Engineer: A phenylalanine sits on a helix at the binding site of our target, a class I SAM-dependent methyltransferase from Alphaproteobacteria.

The target sequence is: MDKHSPPGADYTVQRRVAGYHDFRMDGMTDLVLRAQGKSVFDIGCNRGMVGFEFACNGATTVHGCDNYEPGILAAREVFADLRKVDSRFEIVDLTGGAPALKVFGARKYDITLCLATYHKLKRIMEPADLSALMQHFGKATKGYFAWRGTSDKPDENEQELYALDVDLGFVGLQRIHTSHISVELGVAAIWCRP

The starting minibinder, 80 residues long, is: MSIIERIVAAAGAPPSEADRLREQLAAILRVEGLDDPSSPEARRLVRRQLRVRYGQPASDEDLDEFVRWYEEEVLLPRRQ

Modelled complex:
């Protein structure tokens, strides 16, 4: 991207206005259409724009976490004017596991999103800790858990899918959809609570 | 050229994305229960969202143009 873009032109503007849509949304169209009245948690939310799409489609709760402070501050600013949306964005280092999420309480959500984030956690977390973290999020999911894997190594996306199948299955979620989007765009999957 | 079309052009996006941006602003008004786009509350919200998300200060004329679009493209079709 041109580093000399006008002030205010940012990643979010490029993604939404250029017709790109946030690439994390690929494969998620059906869930966004189910947003009316729903609560959403976005794992690795960055600037909150995926959750913003859900809010625009009727989600009444949008929470999210990310270790990227500038992203969280941007998300808070965007949602500040959406007073009828229960929004909450917190700076969280997920390598701390479930204890790092105490700020959100024991709350559960209709829709949990883990888009282009699992791969990054896998690089820096012990497998058992990552498994426990995913089971924690799975337990907090009332309806749908959505994941998108974006590793440029094809076998890694399938390994992540299998690992999530095990972890989410352990806490009662069942995979109902898998889409192999492309080598560049990766794999998307949705689990539901029957 | 409307502020919406200027934003789309400045981002290097196809002109067709302007309607998506307008529809999103309309959705925000619906989320906030602001059914009169010309009201002071609705105008402040649209102005702030254009600034916060796109870095674009909106003039009163820019807001008037969005209000006309909303009345013509959102409200009029709903009456029919």
């Amino acid at each position: 991207m041109d580093k000399h873009s006008p002030p205010g032109a940012d990643y979010t503007v490029q993604r939404r206005v250029a017709g790109y849509h946030d690439f994390r949304m690929d494969g998620m169209t059906d869930l966004v259409l189910r947003a009316q009245g729903k609560s959403v948690f976005d794992i690795g939310c960055n600037r909150g724009m995926v959750g913003f799409e859900f809010a625009c489609n009727g989600a009444t709760t949008v929470h999210g976490c990310d270790n990227y402070e500038p992203g969280i501050l941007a998300a808070r600013e965007v949602f500040a004017d959406l007073r009828k949306v229960d929004s909450r964005f917190e700076i969280v280092d997920l390598t701390g596991g479930a204890p790092a999420l105490k700020v959100f309480g024991a709350r559960k959500y209709d829709i949990t999103l883990c888009l282009a984030t699992y791969h990054k956690l896998k690089r820096i977390m012990e497998p058992a800790d990552l498994s426990a973290l995913m089971q924690h999020f799975g337990k907090a999911t009332k309806g749908y858990f959505a994941w998108r894997g974006t590793s440029d190594k094809p076998d890694e996306n399938e390994q992540e899918l299998y690992a999530l199948d095990v972890d989410l299955g352990f806490v009662g979620l069942q995979r109902i959809h898998t889409s192999h989007i492309s080598v560049e765009l990766g794999v998307a999957a949705i689990w539901c609570r029957p | 050229m409307s502020i919406i079309e200027r934003i789309v052009a400045a981002a290097g996006a196809p002109p067709s994305e302007a309607d998506r941006l307008r529809e999103q602003l309309a959705a925000i008004l619906r989320v906030e229960g602001l059914d009169d786009p010309s009201s002071p509350e609705a105008r402040r919200l649209v102005r702030r969202q254009l600034r916060v998300r796109y870095g674009q200060p909106a003039s009163d004329e820019d807001l008037d143009e969005f209000v006309r679009w909303y009345e013509e493209e959102v409200l009029l079709p709903r009456r029919q």

What surrounds that phenylalanine?

Analyst: It is target F52, and the site also includes helical residues such as V17, M49 and V78, plus a loop running from D81 to V85. Every structure and binding outcome here comes from a model, and none is measured. Each step changes the parent, meaning the best binder so far.

Engineer: Step one is P14->F + V31->E. Binder P14, in a loop, has no stable contact, while V31 on helix 2 grazes target A55, C56, K84 and V85. Any binding benefit?

Analyst: None. The pair is a large predicted liability, with no reliable pose. Glutamate may suit that mostly nonpolar spot badly, or the loop may need its proline; the effects can't be separated.

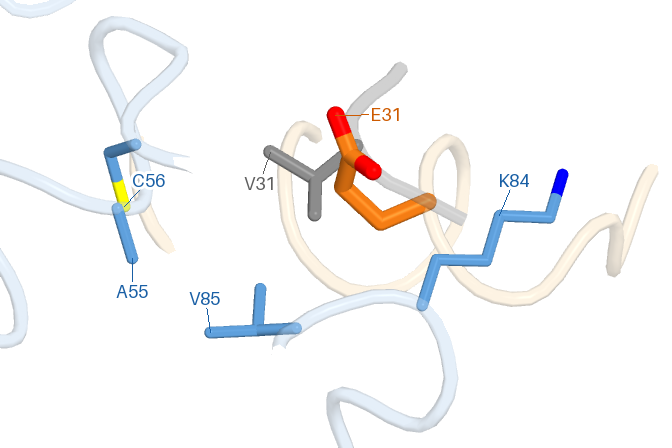
V31->E beside target A55, C56, K84 and V85, with the old side chain gray, the new one orange and target residues blue. Dashes in these pictures mark polar contacts in a single prediction; some don't hold up in repeat predictions, and the text doesn't count them.

Engineer: Binder I28, on helix 2, rests against target F52. Does I28->V hurt binding?

Analyst: No, predicted binding is essentially unchanged. Valine touches target F52 and L82, so the smaller branched side chain seems sufficient. The parent stays.

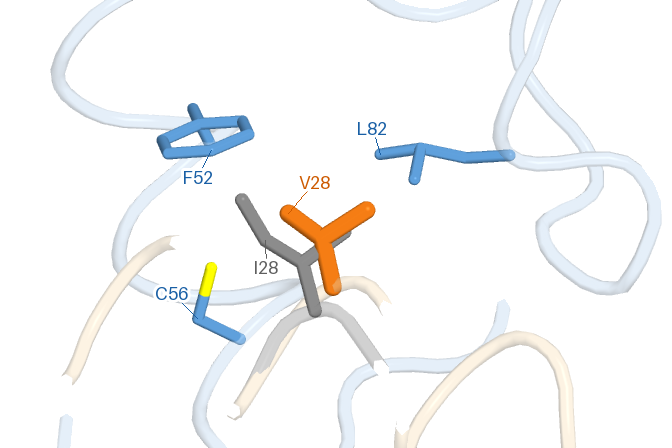
I28->V near target F52, C56 and L82.

Engineer: Binder Q24, on helix 2, hydrogen-bonds to target R16 and leans on F52. Does the Q24->E variant bind less well than the parent?

Analyst: Yes, less well in the model. Glutamate keeps the F52 contact but loses the hydrogen bond and lies near target E53. Repulsion between the two acids is a likely cost.

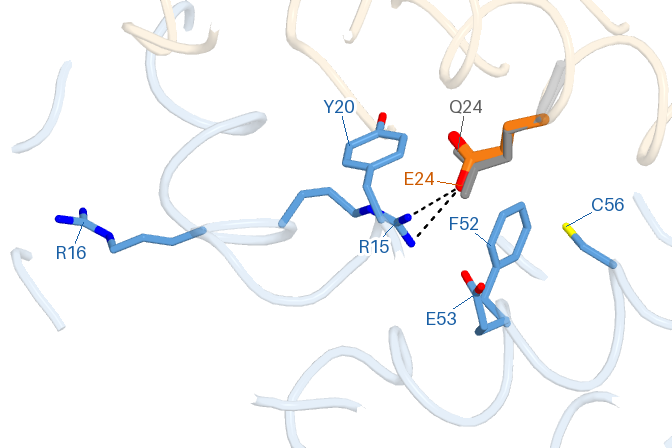
Q24->E among target R16, F52 and E53.

Engineer: Binder I3, on helix 1, has no steady target contact. Any benefit from I3->V?

Analyst: None, it's a predicted liability. Valine makes no contact either, but binder A11 and Y54 lose touch with target V17. Perhaps the missing methyl group alters how the binder's helices sit together.

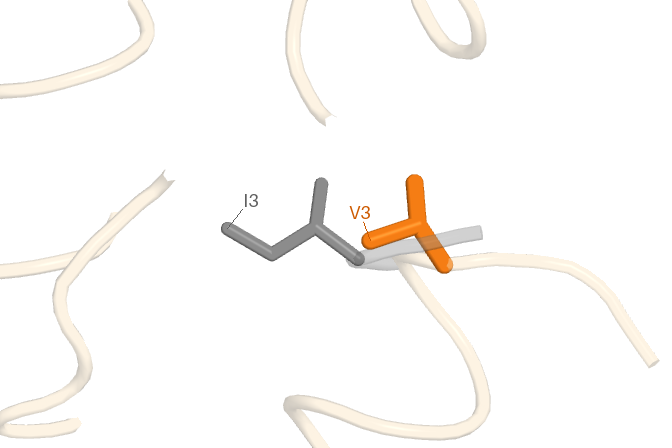
I3->V, with no target residue close enough to draw.

Engineer: Consider I28->V + E41->D. Binder I28 meets target F52, and E41 on helix 3 has no lasting contact. Does the pair hurt binding?

Analyst: No, it's predicted to help, and this becomes the parent. V28 still meets target F52, and D41 makes no steady contact. Since I28->V alone is neutral, the gain may come from aspartate or from the combination, but the contacts don't explain it.

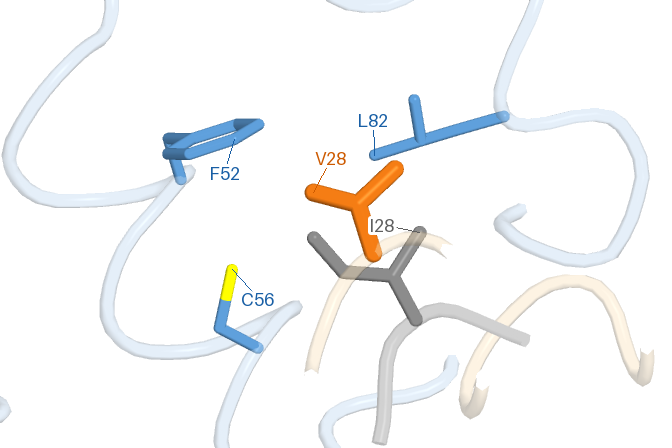
I28->V beside target F52, C56 and L82.

Engineer: Take I3->V on this parent, where I3 is still away from the target. Does that variant bind less well?

Analyst: Yes, far less well, by prediction. The pose shifts and binder V28 picks up target L82, while V3 stays out of contact. Losses in both backgrounds suggest that I3 supports the binder's own fold.

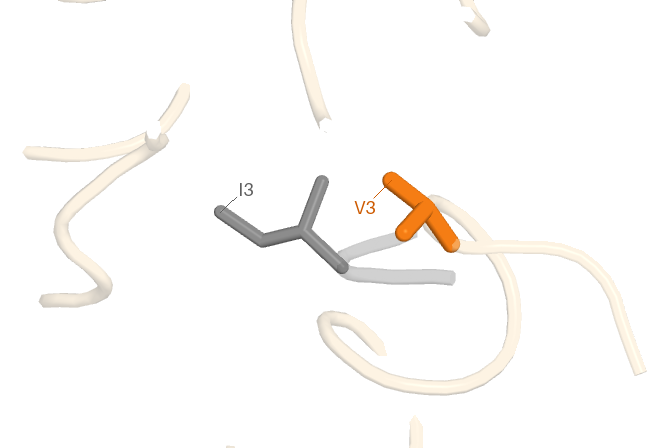
I3->V with the old binder laid onto the new pose and no target residue near enough to show.

Engineer: The binder's V52, on helix 3, nestles against target E77 and V78. Any benefit from V52->F?

Analyst: None. The model makes it a large liability. The ring touches only target E77, the pose moves, and the parent's salt bridge from binder R51 to target E77 disappears. Phenylalanine is probably too bulky to sit where valine does.

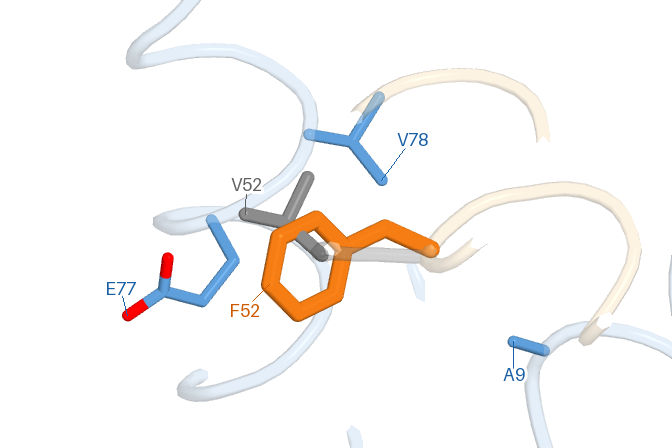
V52->F next to target E77 and V78.

Engineer: Binder R20, on helix 2, lies against target Y20. Does R20->V hurt binding?

Analyst: Yes, it hurts predicted binding. Valine has no steady contact, the binder shifts, and its R51 again parts from target E77. Arginine's long side chain can reach an aromatic ring that valine presumably cannot.

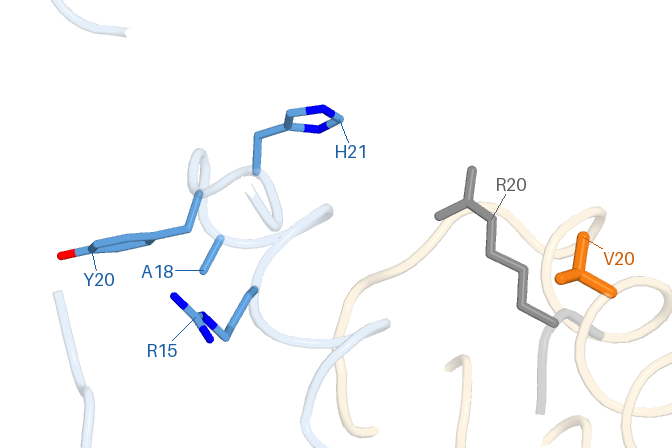
R20->V near target R15, Y20 and H21.

Engineer: In this parent, Q24 only brushes target F52, E53 and C56, while R51 on helix 3 pairs with target E77. Does the Q24->V + R51->H variant bind less well?

Analyst: Yes, it's expected to bind much less well. V24 contacts target F52, but H51 has no stable partner and the pose changes. Histidine is shorter than arginine and mostly uncharged, and valine is less suited to a helix than glutamine, so either could contribute.

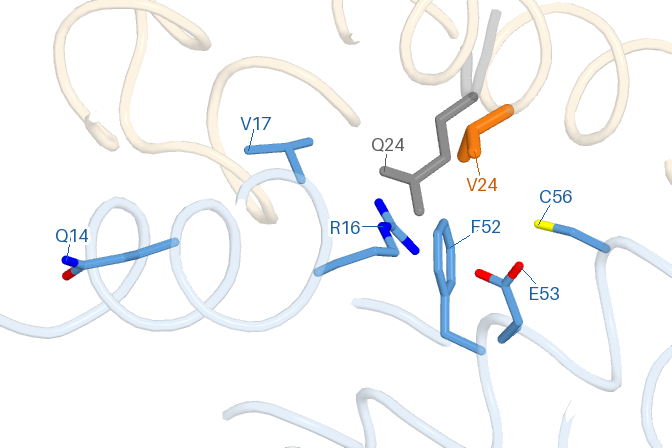
Q24->V near target F52, E53 and C56.

Engineer: Binder L45, on helix 3, sits against target D81. Any benefit from L45->Q?

Analyst: None. It's a severe predicted liability, leaving no dependable pose. A polar side chain might look suitable beside aspartate, but leucine's nonpolar bulk seems to be needed, whether against the target loop or within the binder.

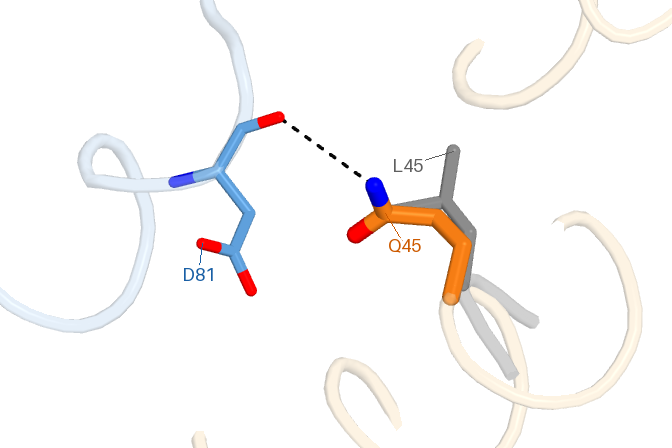
L45->Q beside target D81.

Engineer: Back at binder V52, which touches target E77 and V78, does V52->R hurt binding?

Analyst: Yes, the model says it does. Arginine forms a salt bridge with target D81 and a hydrogen bond to the E77 backbone. However, the V78 contact goes, the pose shifts, and binder R51 loses its bridge. Both larger replacements give up target V78, which suggests that a compact fit matters more than added polar bonds.

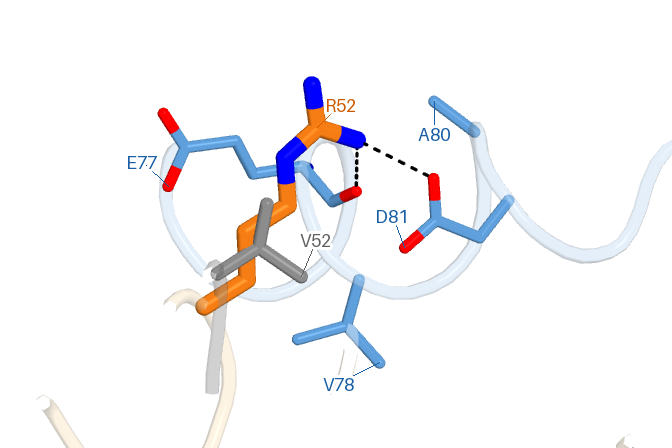
V52->R among target E77, V78, A80 and D81.

Engineer: Binder R53, on helix 3, lies across target M49, F52 and V78. Does the R53->L variant bind less well than the parent?

Analyst: No, it's predicted to bind better and becomes the parent. Leucine keeps all three neighbors, probably covering that hydrophobic patch without the cost of burying a charge. The pose shifts, binder A11 reaches target V13, and R51 loses its bridge to target E77, so that bridge appears dispensable here.

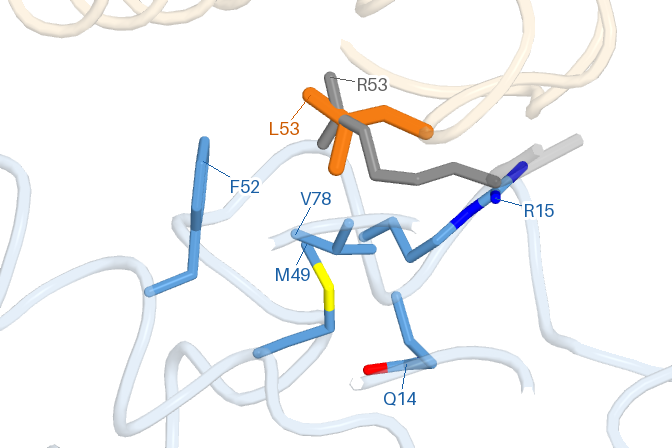
R53->L against target M49, F52 and V78.

Engineer: Binder E32, on helix 2, contacts target L82, R83 and K84 and hydrogen-bonds to the backbone of the latter two. Any benefit from E32->I?

Analyst: None, it's a major predicted liability. Isoleucine keeps only target L82. The binder repositions, with R51 replacing R48 as the partner of target E77. The likely cause is that a hydrocarbon side chain cannot accept hydrogen bonds from the loop's backbone.

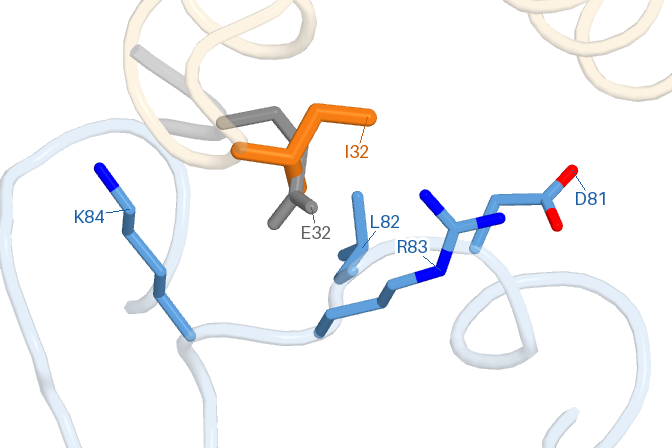
E32->I at the target loop of D81, L82, R83 and K84.

Engineer: Binder E17, on helix 2, now touches target R16, and V67 on helix 4 has no regular contact. Does E17->S + V67->I hurt binding?

Analyst: No, computed binding is about the same, so the parent stays. S17 meets target V17, and I67 stays off the interface. In the shifted pose, binder V8 gains target V17 while A11 loses target V13, perhaps an even trade.

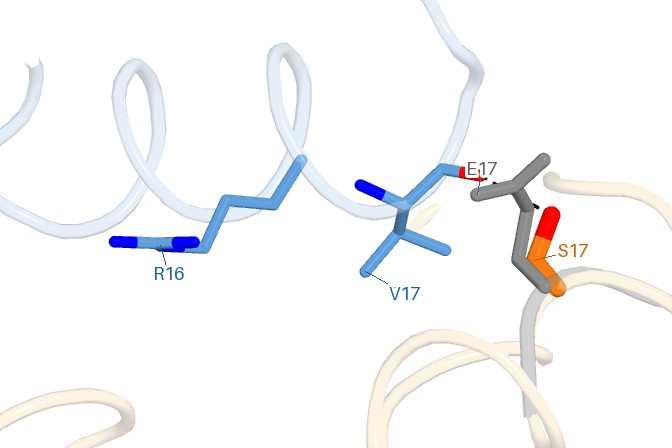
E17->S near target R16 and V17.

Engineer: Binder V31 just skims target A55, C56, K84 and V85. Does the V31->I variant bind less well?

Analyst: No, the prediction is that it binds better, and it becomes the parent. Isoleucine settles against target A55, L82 and V85. Binder V28 also gains target L82, though E32 stops resting on target K84. The extra methyl group plausibly fills a hydrophobic gap that valine leaves open.

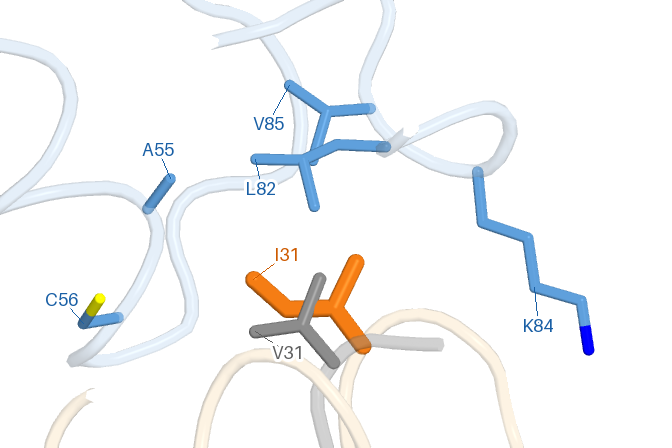
V31->I among target A55, C56, L82, K84 and V85.

Engineer: In this parent, E17 has no persistent target contact. Any benefit from E17->T?

Analyst: No benefit and no harm are predicted, so it isn't kept. Threonine touches target V17, as do binder R20 and L21, and A11 meets target Q14. With serine also tolerated in its pair, this position seems permissive, and more contacts need not mean a better design.

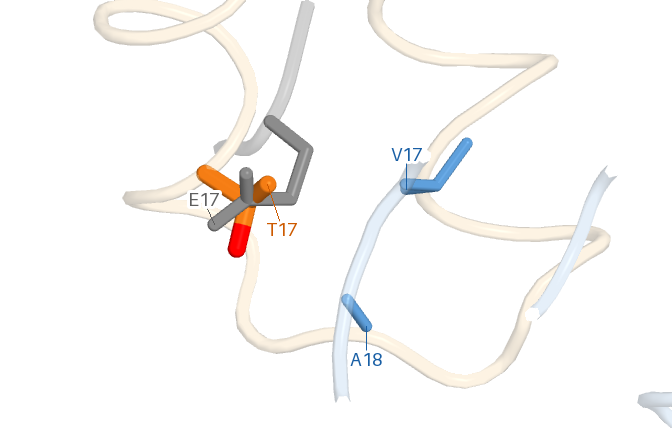
E17->T beside target V17 and A18.

Engineer: Binder L53 covers target M49, F52 and V78. Does L53->M hurt binding?

Analyst: No, modelled binding hardly changes, and leucine stays. Methionine touches the same residues, consistent with a patch that accepts either uncharged, hydrophobic side chain.

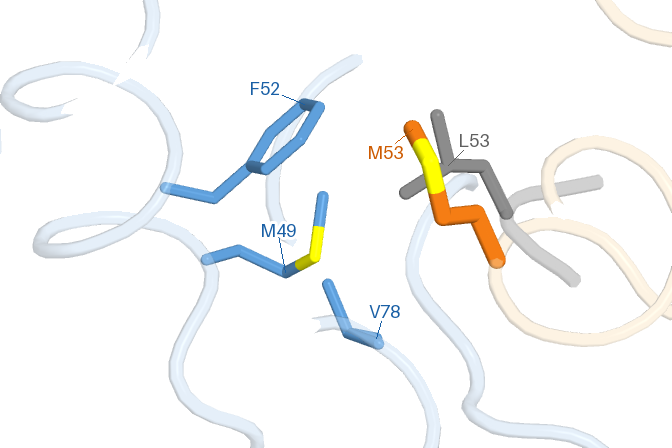
L53->M against target M49, F52 and V78.

Engineer: Binder G12 sits in a loop with no steady target contact. Does the G12->K variant bind less well?

Analyst: No, just as well by prediction, and it isn't carried forward. Lysine finds no target partner either, so it probably just faces solvent.

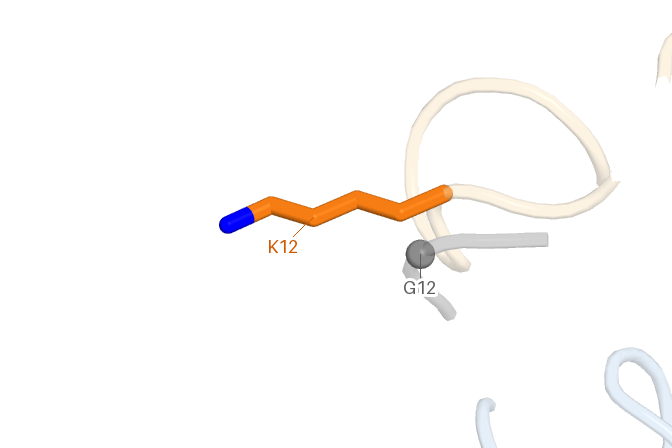
G12->K, with no target residue within drawing range.

Engineer: Which design is best overall?

Analyst: The one carrying I28->V + E41->D + R53->L + V31->I. It is predicted to bind far better than the start, with a confidently modelled interface.

Its sequence is: MSIIERIVAAAGAPPSEADRLREQLAAVLRIEGLDDPSSPDARRLVRRQLRVLYGQPASDEDLDEFVRWYEEEVLLPRRQ

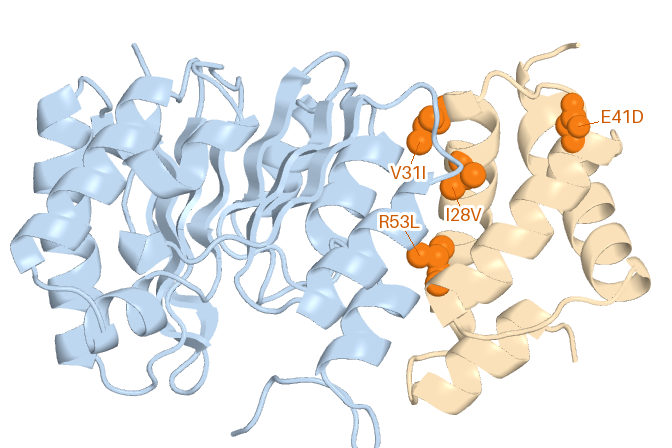
The final complex, with the target pale blue, the binder pale orange and side chains that differ from the start as orange spheres.

Engineer: So what does this target want from a binder?

Analyst: The predictions favor well-fitted hydrophobic side chains from helices 2 and 3. On the binder, that means leucine or methionine at 53 over target M49, F52 and V78, and isoleucine at 31 against target A55, L82 and V85. They also favor valine at 28 beside target F52, kept together with D41, a compact valine at 52 against target V78, and leucine at 45 by target D81.

Polar contacts border that patch. The favored design keeps binder E32 bonded to the backbone of target R83 and K84, and neutral Q24 beside target F52. Binder R48 bridges target E77 and D81, and Q49 bonds to the target V78 backbone, though neither is varied in these steps.

Binder positions 12 and 17 look tolerant. The predictions argue against an acid at 24, bulk at 52, arginine at 53, glutamine at 45, a hydrocarbon at 32, and shortening R20 or I3, even though I3 makes no steady contact with the target.